# Mutations in a helical minibinder against an Agaricicola taiwanensis DUF982 protein

Target, a DUF982 domain-containing protein: MDTKPFRDVTLQTRQIGRYLVIADTVRALRFLTDEWPGEQTDERQAAELICREVLEGKEPPELARLALVHAAKASGVFIADDPRPRR

Starting binder, 63 residues: NFIEEVEKMFEEVQKILIEKLEYAFEEGGDEETEKKLFKILIKLIKYKKAFKKLVEKIKKKKK

Folding the sequences together gives this model.
């Protein structure tokens, strides 16, 4: 099983103090489809499409990361700093 | 020939859009511009998929 890993993304949901770290396309897709706390937007649907394309090997994993980040911003799911102290 | 040129155009434009979006994300770019660029990227990906399906139909009909 190829999860198509990418540079991690730390999400802060609308519930203050609740954080999620997502670092592969399988986890991103599950979050977008089953765990999405924000509005059901075109951006969320677009991110789902991209994640599926990435898992099929048709698009690069970094595109899934970018789409996840964009959808989170559009729906009020904040992107927090990288939880690791490297920048 | 024409088909190959169109496919290369899709790939080149997609690469540029991805680079600009990653730059905007990391450098804290204008959020409104980021939304517009991402919408364009999504449309490009959808058009690329539709074009590939059209090419498949053309190849089947060429015989």
């Amino acid at each position: 099983m190829d999860t198509k890993p990418f540079r991690d993304v730390t999400l802060q949901t609308r519930q203050i103090g609740r954080y999620l770290v997502i670092a592969d396309t399988v986890r991103a897709l599950r979050f977008l489809t089953d765990e999405w706390p924000g509005e059901q937007t075109d951006e969320r649907q677009a991110a789902e499409l991209i994640c599926r394309e990435v898992l099929e090997g048709k698009e690069p994993p970094e595109l899934a990361r970018l789409a996840l980040v964009h959808a989170a911003k559009a729906s009020g799911v904040f992107i927090a700093d990288d939880p690791r102290p490297r920048r | 020939n024409f088909i190959e040129e169109v496919e290369k155009m899709f790939e080149e434009v997609q690469k540029i859009l991805i680079e600009k979006l990653e730059y905007a994300f990391e450098e804290g770019g204008d959020e409104e511009t980021e939304k517009k660029l991402f919408k364009i990227l999504i449309k490009l990906i959808k058009y690329k998929k539709a074009f590939k399906k059209l090419v498949e139909k053309i190849k089947k009909k060429k015989k």

The site comprised two helical stretches of the target, E43 to E53 and L63 to K73, and the intervening loop carrying K58, E59 and P60. Binder helix 1 lay against target L63, L66 and V69, while helix 2 reached from H70 across A46 and I50 to E53. All structures and binding outcomes here were computed, and none was measured experimentally. Each mutant was made from the current lead, initially the starting binder, and compared with it.

## F38Q and K49E

F38Q with K49E made predicted binding far worse. In helix 2, F38 had packed against target A67 and H70, and K49 had formed a salt bridge with target E53. The mutant could not be placed reliably on the target. Losing an aromatic ring and setting an acid opposite E53 were both plausible causes. The pair was discarded.

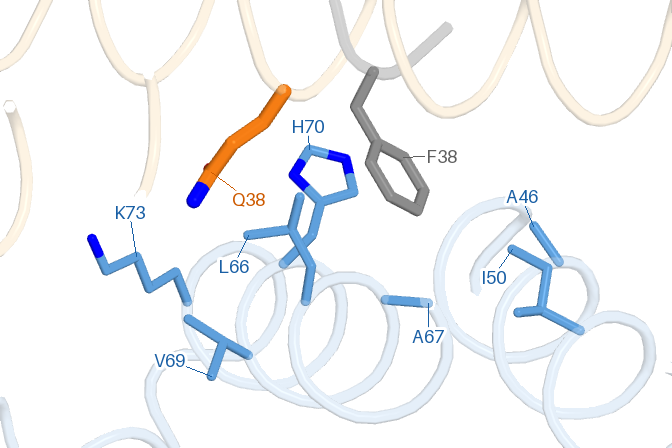
F38Q near target A67 and H70, with the old side chain gray, the new one orange and target residues blue, as in all close-ups. Each close-up shows one of several predicted models, with close polar atoms joined by dashes; the discussion ignores those that don't recur across predictions.

## Q14I and E22N

According to the structural model, Q14I with E22N left binding essentially unaffected. In helix 1, I14 gave up the glutamine's hydrogen bond to target E59, while N22, like the glutamate before it, only grazed target E62 and L66. Binder I18 gained packing against E62. The hydrogen bond thus seemed dispensable in this setting. The lead was unchanged.

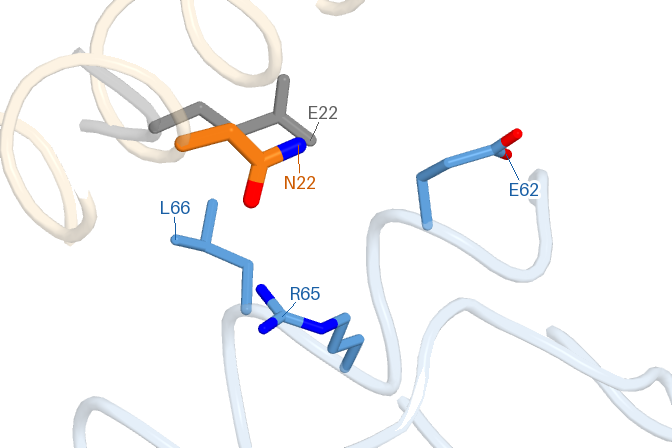
E22N beside target E62, R65 and L66.

## Q14I and F38L

The binder bearing Q14I and F38L underperformed the current lead in the prediction and was dropped. No dependable pose emerged, so new contacts could not be assigned. Because Q14I had been tolerated alongside E22N, suspicion fell on F38L. Leucine is hydrophobic but may have lacked the broad ring needed to cover target A67 and H70.

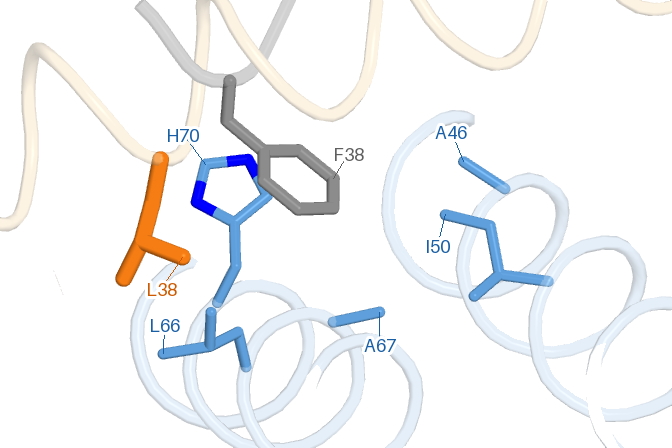
F38L near target A46, I50, A67 and H70.

## E26Q and K52R

Relative to the current lead, E26Q with K52R strengthened the predicted association. Binder K52 had made no persistent contact, whereas R52 formed a salt bridge with target E53 and packed against target K58 despite their like charges. In helix 1, Q26 lost the glutamate's marginal contact with target R7. Arginine's reach offered the likelier explanation, although neither mutation was tested alone. Both were carried forward.

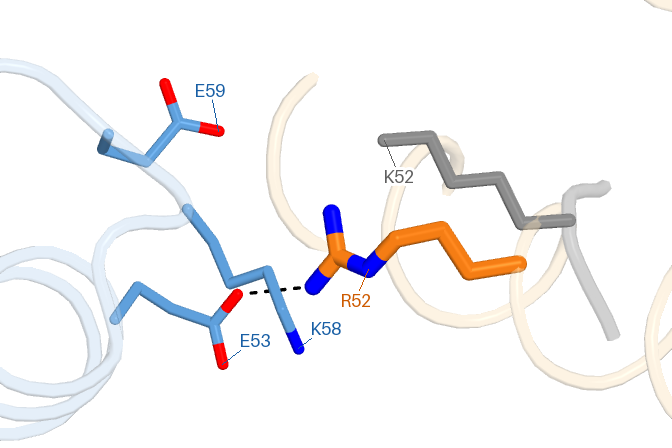
K52R beside target E53, K58 and E59.

## Q14D

In this model, Q14D appeared to leave the binder worse at binding. Q14 had donated a hydrogen bond to target E59, and aspartate instead put a negative charge beside that carboxylate. Binder I45 and K46 also lost their packing against target L63 and L49, respectively. Since isoleucine had been tolerated here, repulsion explained the result better than the missing hydrogen bond. Q14 was kept.

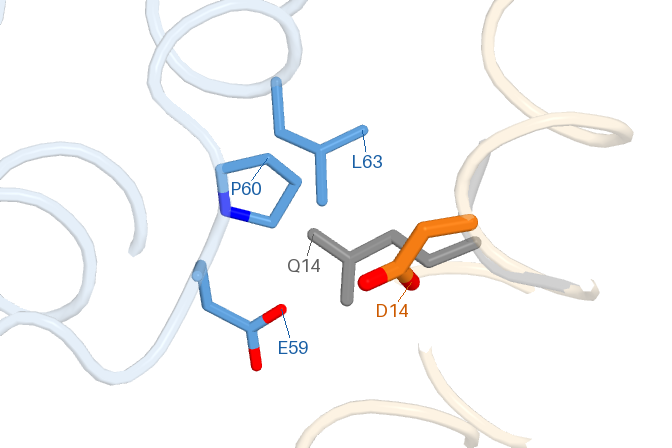
Q14D near target E59, P60 and L63, with the old binder laid onto the new pose.

## Q14N and E34Q

The effect of Q14N with E34Q was to reduce predicted binding. N14 still hydrogen-bonded to target E59. In helix 2, E34 had hydrogen-bonded to target H70 and formed a salt bridge with target K73, but neutral Q34 merely brushed H70. Binder I45 also lost its packing on target L63. The cost could not be assigned to either mutation, and neither was retained.

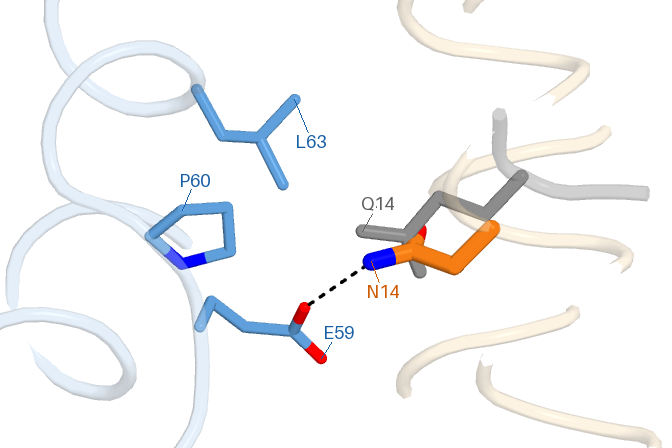
Q14N beside target E59, P60 and L63.

## I18N and K49R

I18N with K49R made the modelled binding worse. Binder I18 had packed against target L63, whereas the polar N18 made only glancing contacts, and the nearby hydrogen bond from Q14 to target E59 disappeared. R49 preserved the salt bridge with target E53 and added packing on target L49. Lost hydrophobic contact at position 18 was therefore the more probable cause. The lead stood.

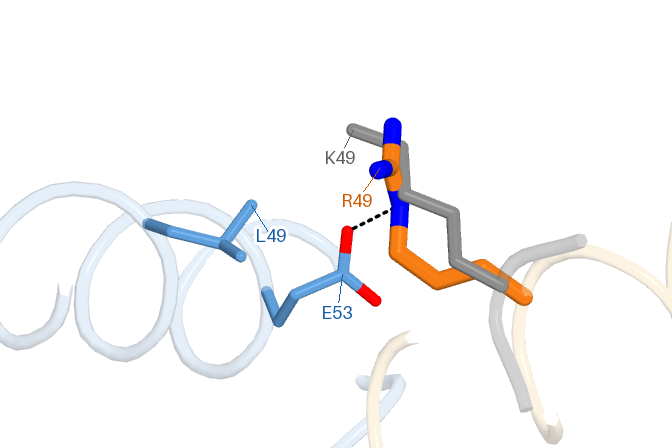
K49R beside target L49 and E53.

## Q14R and K46F

According to the model, Q14R with K46F decreased binding. R14 replaced the hydrogen bond to target E59 with a salt bridge and packed on P60, while F46 rested on target L49 as the lysine had. However, binder R52 lost its contacts with target E53 and K58. A favorable-looking charge pair may thus have come at the expense of another. The mutant was set aside.

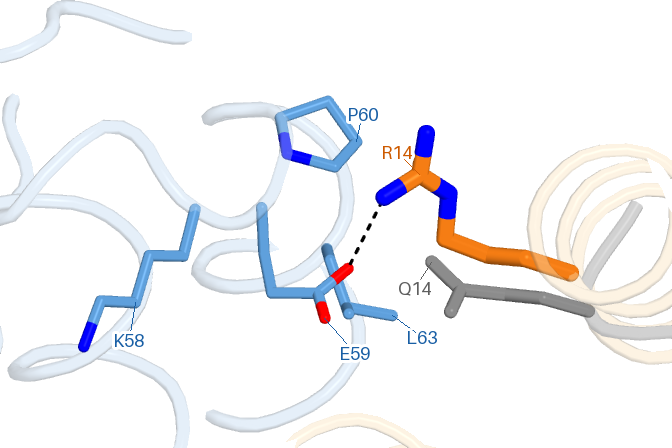
Q14R among target K58, E59, P60 and L63.

## K35P and F38P

The binder bearing K35P and F38P fell far below the current lead in predicted binding. P35 lost the lysine's faint contact with target H70, and P38 reached H70 but no longer A67. Binder E34 lost its interactions with both H70 and K73. Proline cannot donate a backbone hydrogen bond, so the pair probably distorted helix 2 as well as removing the ring. Both were rejected.

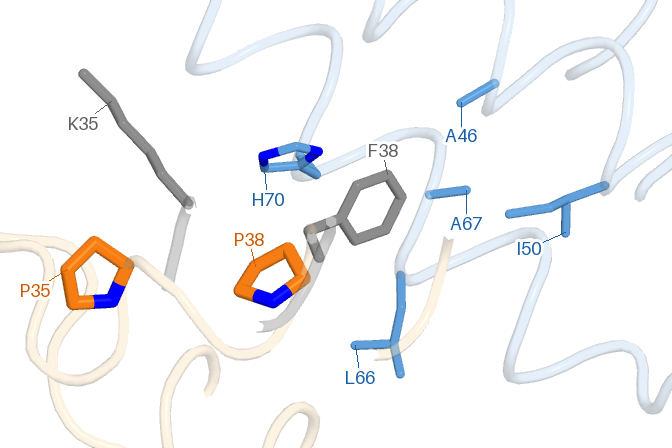
K35P and F38P near target L66, A67 and H70.

## F25L and E34Q

Relative to the current lead, F25L with E34Q did not appreciably alter the predicted association. In helix 1, L25 kept the phenylalanine's packing on target L66 and V69, lost H70, and gained packing and a backbone hydrogen bond with K73. Q34 again gave up the glutamate's polar bonds. Either these were dispensable or the new K73 contacts compensated. The lead was unchanged.

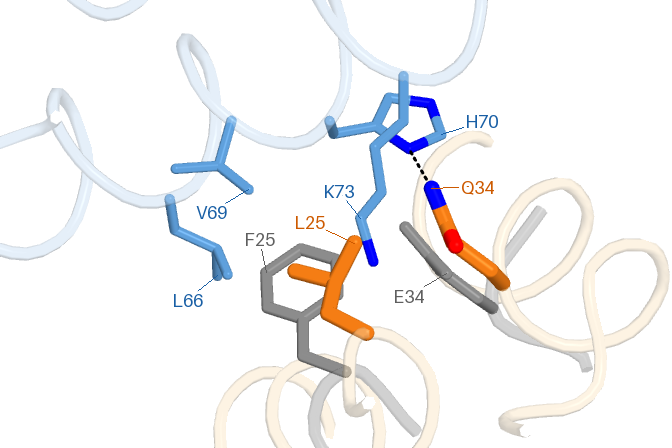
F25L and E34Q beside target L66, V69, H70 and K73.

## K35H and R52E

In this model, K35H with R52E appeared to leave the binder worse at engaging the target. H35 remained peripheral, like the lysine, skimming target E43 and H70. E52 exchanged the arginine's salt bridge with target E53 for one with K58. An acid here could pair with K58 but lay near target E53 and E59, which may explain a preference for arginine. Neither mutation was kept.

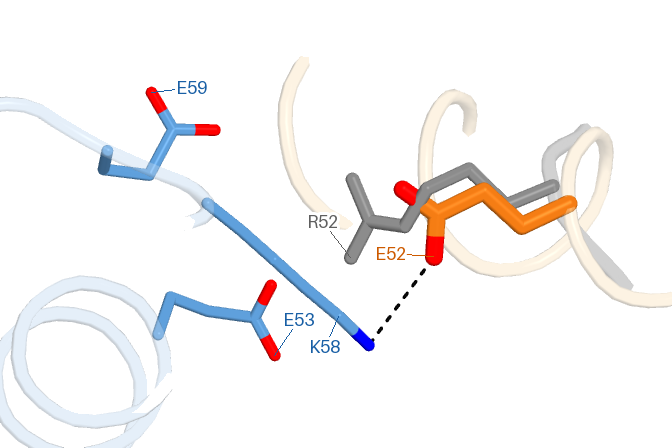
R52E among target E53, K58 and E59.

## I45V

I45V left predicted binding much as it was. In helix 2, I45 had packed against target E59 and L63, which the shorter valine only just reached. Close packing here apparently contributed little, at least while the side chain remained hydrophobic. The lead retained I45.

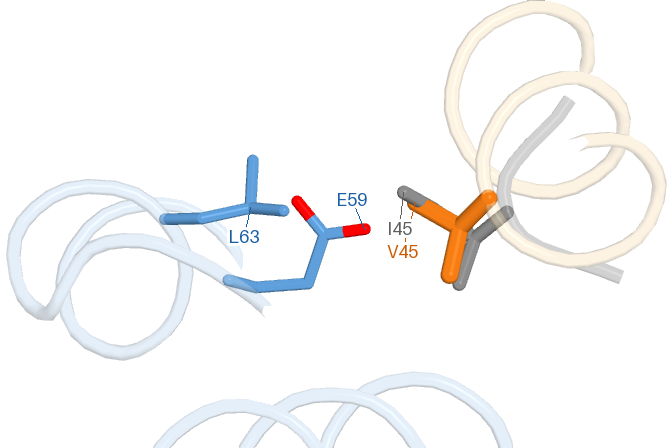
I45V beside target E59 and L63.

## K15E

K15E made no evident difference to computed binding. Neither lysine nor glutamate at this helix 1 position maintained contact with the target, which probably explained why a charge reversal was tolerated immediately next to Q14. The mutation was not carried forward.

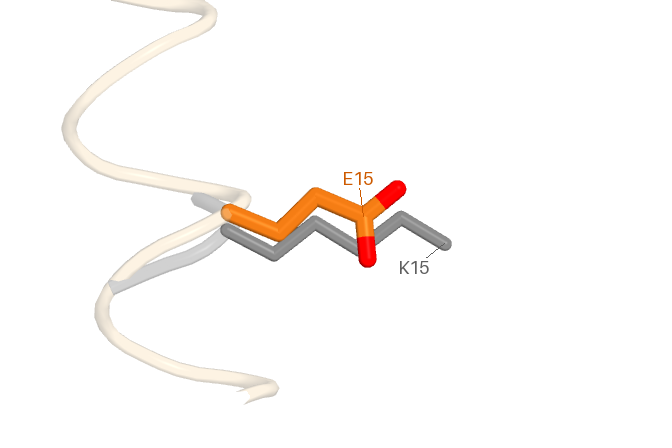
K15E, with no target residue close enough to be drawn.

## F25I and K57A

According to the structural model, F25I with K57A left binding about the same. Binder F25 had packed on target L66, V69 and H70, whereas I25 lay only loosely against L66, V69 and K73. Binder F38 gained packing on L66, and position 57 stayed clear of the target. As with F25L, the ring at position 25 seemed unnecessary. The lead stood.

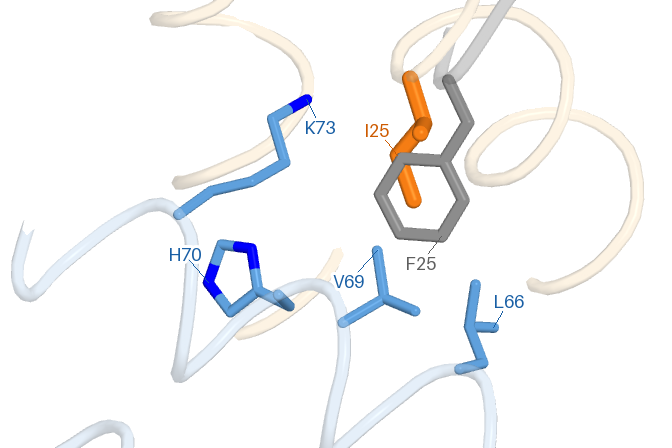
F25I near target L66, V69, H70 and K73.

## I42T

The binder bearing I42T outperformed the current lead in the prediction. In helix 2, I42 had packed on target A46 and I50, while T42 kept only A46. Binder F38, however, gained packing on target A46 and L66, and I45 on I50. The smaller threonine may have allowed its neighbors to settle more closely against the target. This mutant became the lead.

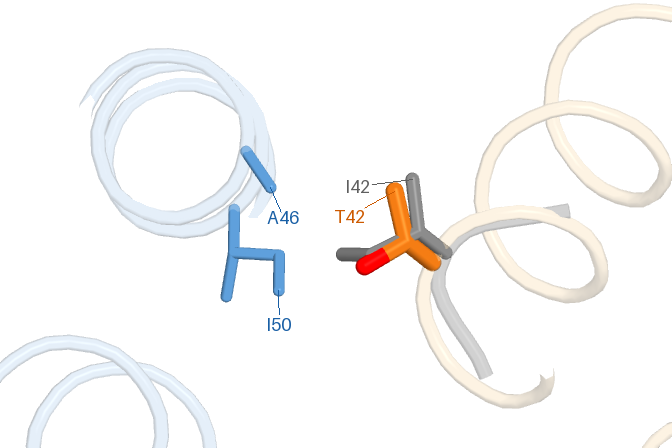
I42T beside target A46 and I50.

## E22A and F25I

Relative to the current lead, E22A with F25I strengthened the predicted association. A22 packed on target L66, which the glutamate had only grazed, and I25 packed on L66 without the ring's contacts to V69 and H70. Binder F38 exchanged L66 for target E43. Helix-favoring, nonpolar alanine plausibly suited this leucine surface. F25I had been neutral earlier, which pointed toward E22A, but the background differed and the two may have cooperated. Both were carried forward.

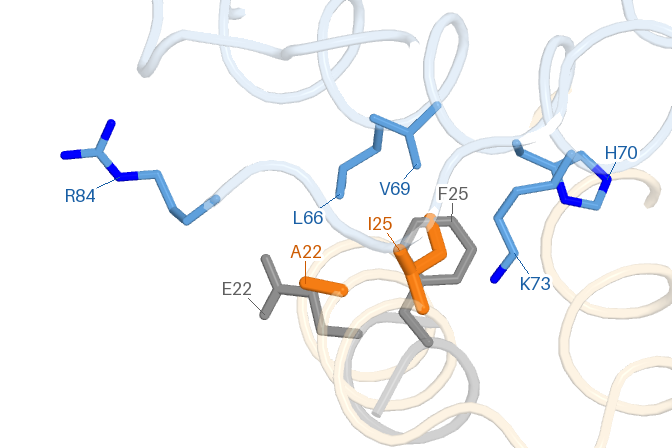
E22A and F25I near target L66, V69, H70 and K73.

## I25T and K46L

In this model, I25T with K46L appeared to leave the binder worse at binding. T25 gave up the isoleucine's packing on target L66 and made a backbone hydrogen bond to K73. L46 still packed on target L49, but binder K49 lost packing on E53. Reduced hydrophobic cover of L66 was a plausible cause, although K46L may also have contributed. The pair was discarded.

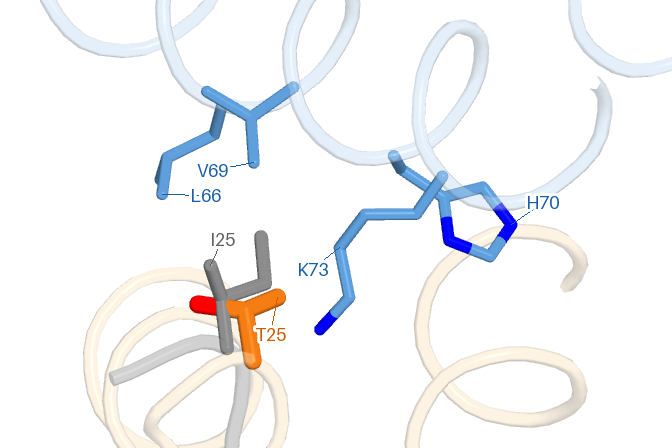
I25T beside target L66, V69, H70 and K73.

## A22G and I25R

The effect of A22G with I25R was to reduce predicted binding. Both positions lost their packing on target L66. G22 made no lasting contact, and R25 lay on V69 with its positive charge near target R65 and K73. Lost packing, repulsion and glycine's poor helix propensity could each have mattered. The lead was retained.

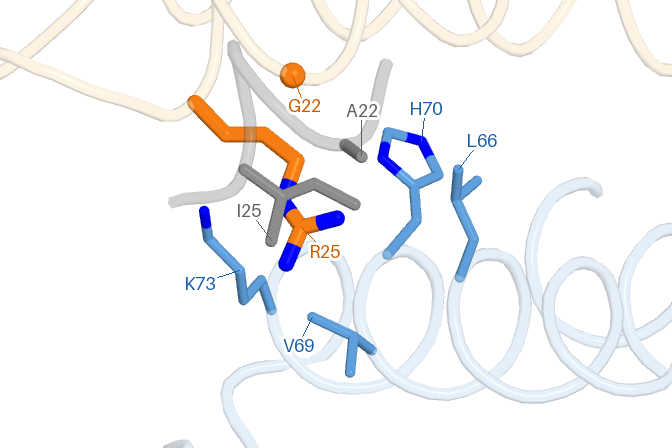
A22G and I25R near target L66, V69, H70 and K73.

## The best design and what the target favors

The best design carried E22A, F25I, E26Q, I42T and K52R. It was predicted to bind far better than the starting binder, with a confidently modelled interface.

Final binder: NFIEEVEKMFEEVQKILIEKLAYAIQEGGDEETEKKLFKILTKLIKYKKAFRKLVEKIKKKKK

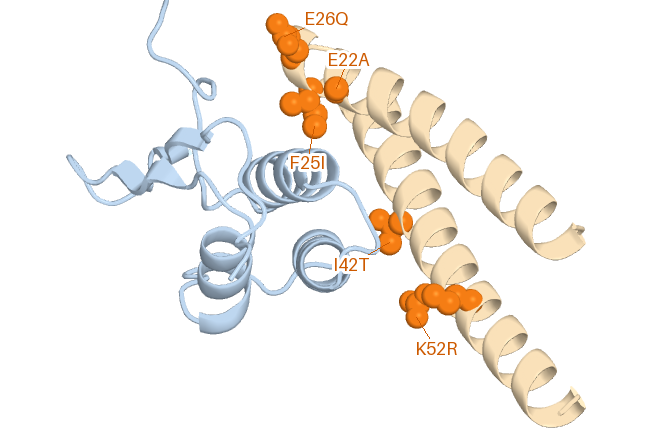
The whole final complex, with the target pale blue, the binder pale orange and side chains that differ from the start shown as orange spheres.

The predictions favored a hydrophobic center built around binder F38, which in the final design packed against target E43, A46, I50, A67 and H70. Every mutant that replaced it fared worse, although each carried a second mutation. Binder I18, L41 and I45 covered target L63, while L21, A22 and I25 covered L66. Larger side chains were not always preferred: the model favored threonine over isoleucine at position 42, accepted valine at 45, and did best with alanine at 22 beside an aliphatic residue at 25.

Around this center, the predictions favored basic residues facing the target's acids, with binder K48 paired to E59 and K49 and R52 to E53. Neutral Q14 hydrogen-bonded to E59, and no replacement improved on it. Binder E34 engaged target H70 and K73, though its loss was tolerated alongside F25L, and K46 rested on target L49. Positions 15 and 57, away from the target, appeared permissive.

The clearest single feature to avoid was an acid at position 14, beside target E59. On the weaker evidence of paired mutations, the predictions also disfavored acids at 49 and 52, polar or basic replacements at 18 and 25, aromatic or aliphatic replacements for K46, and proline or glycine within the contacting helices.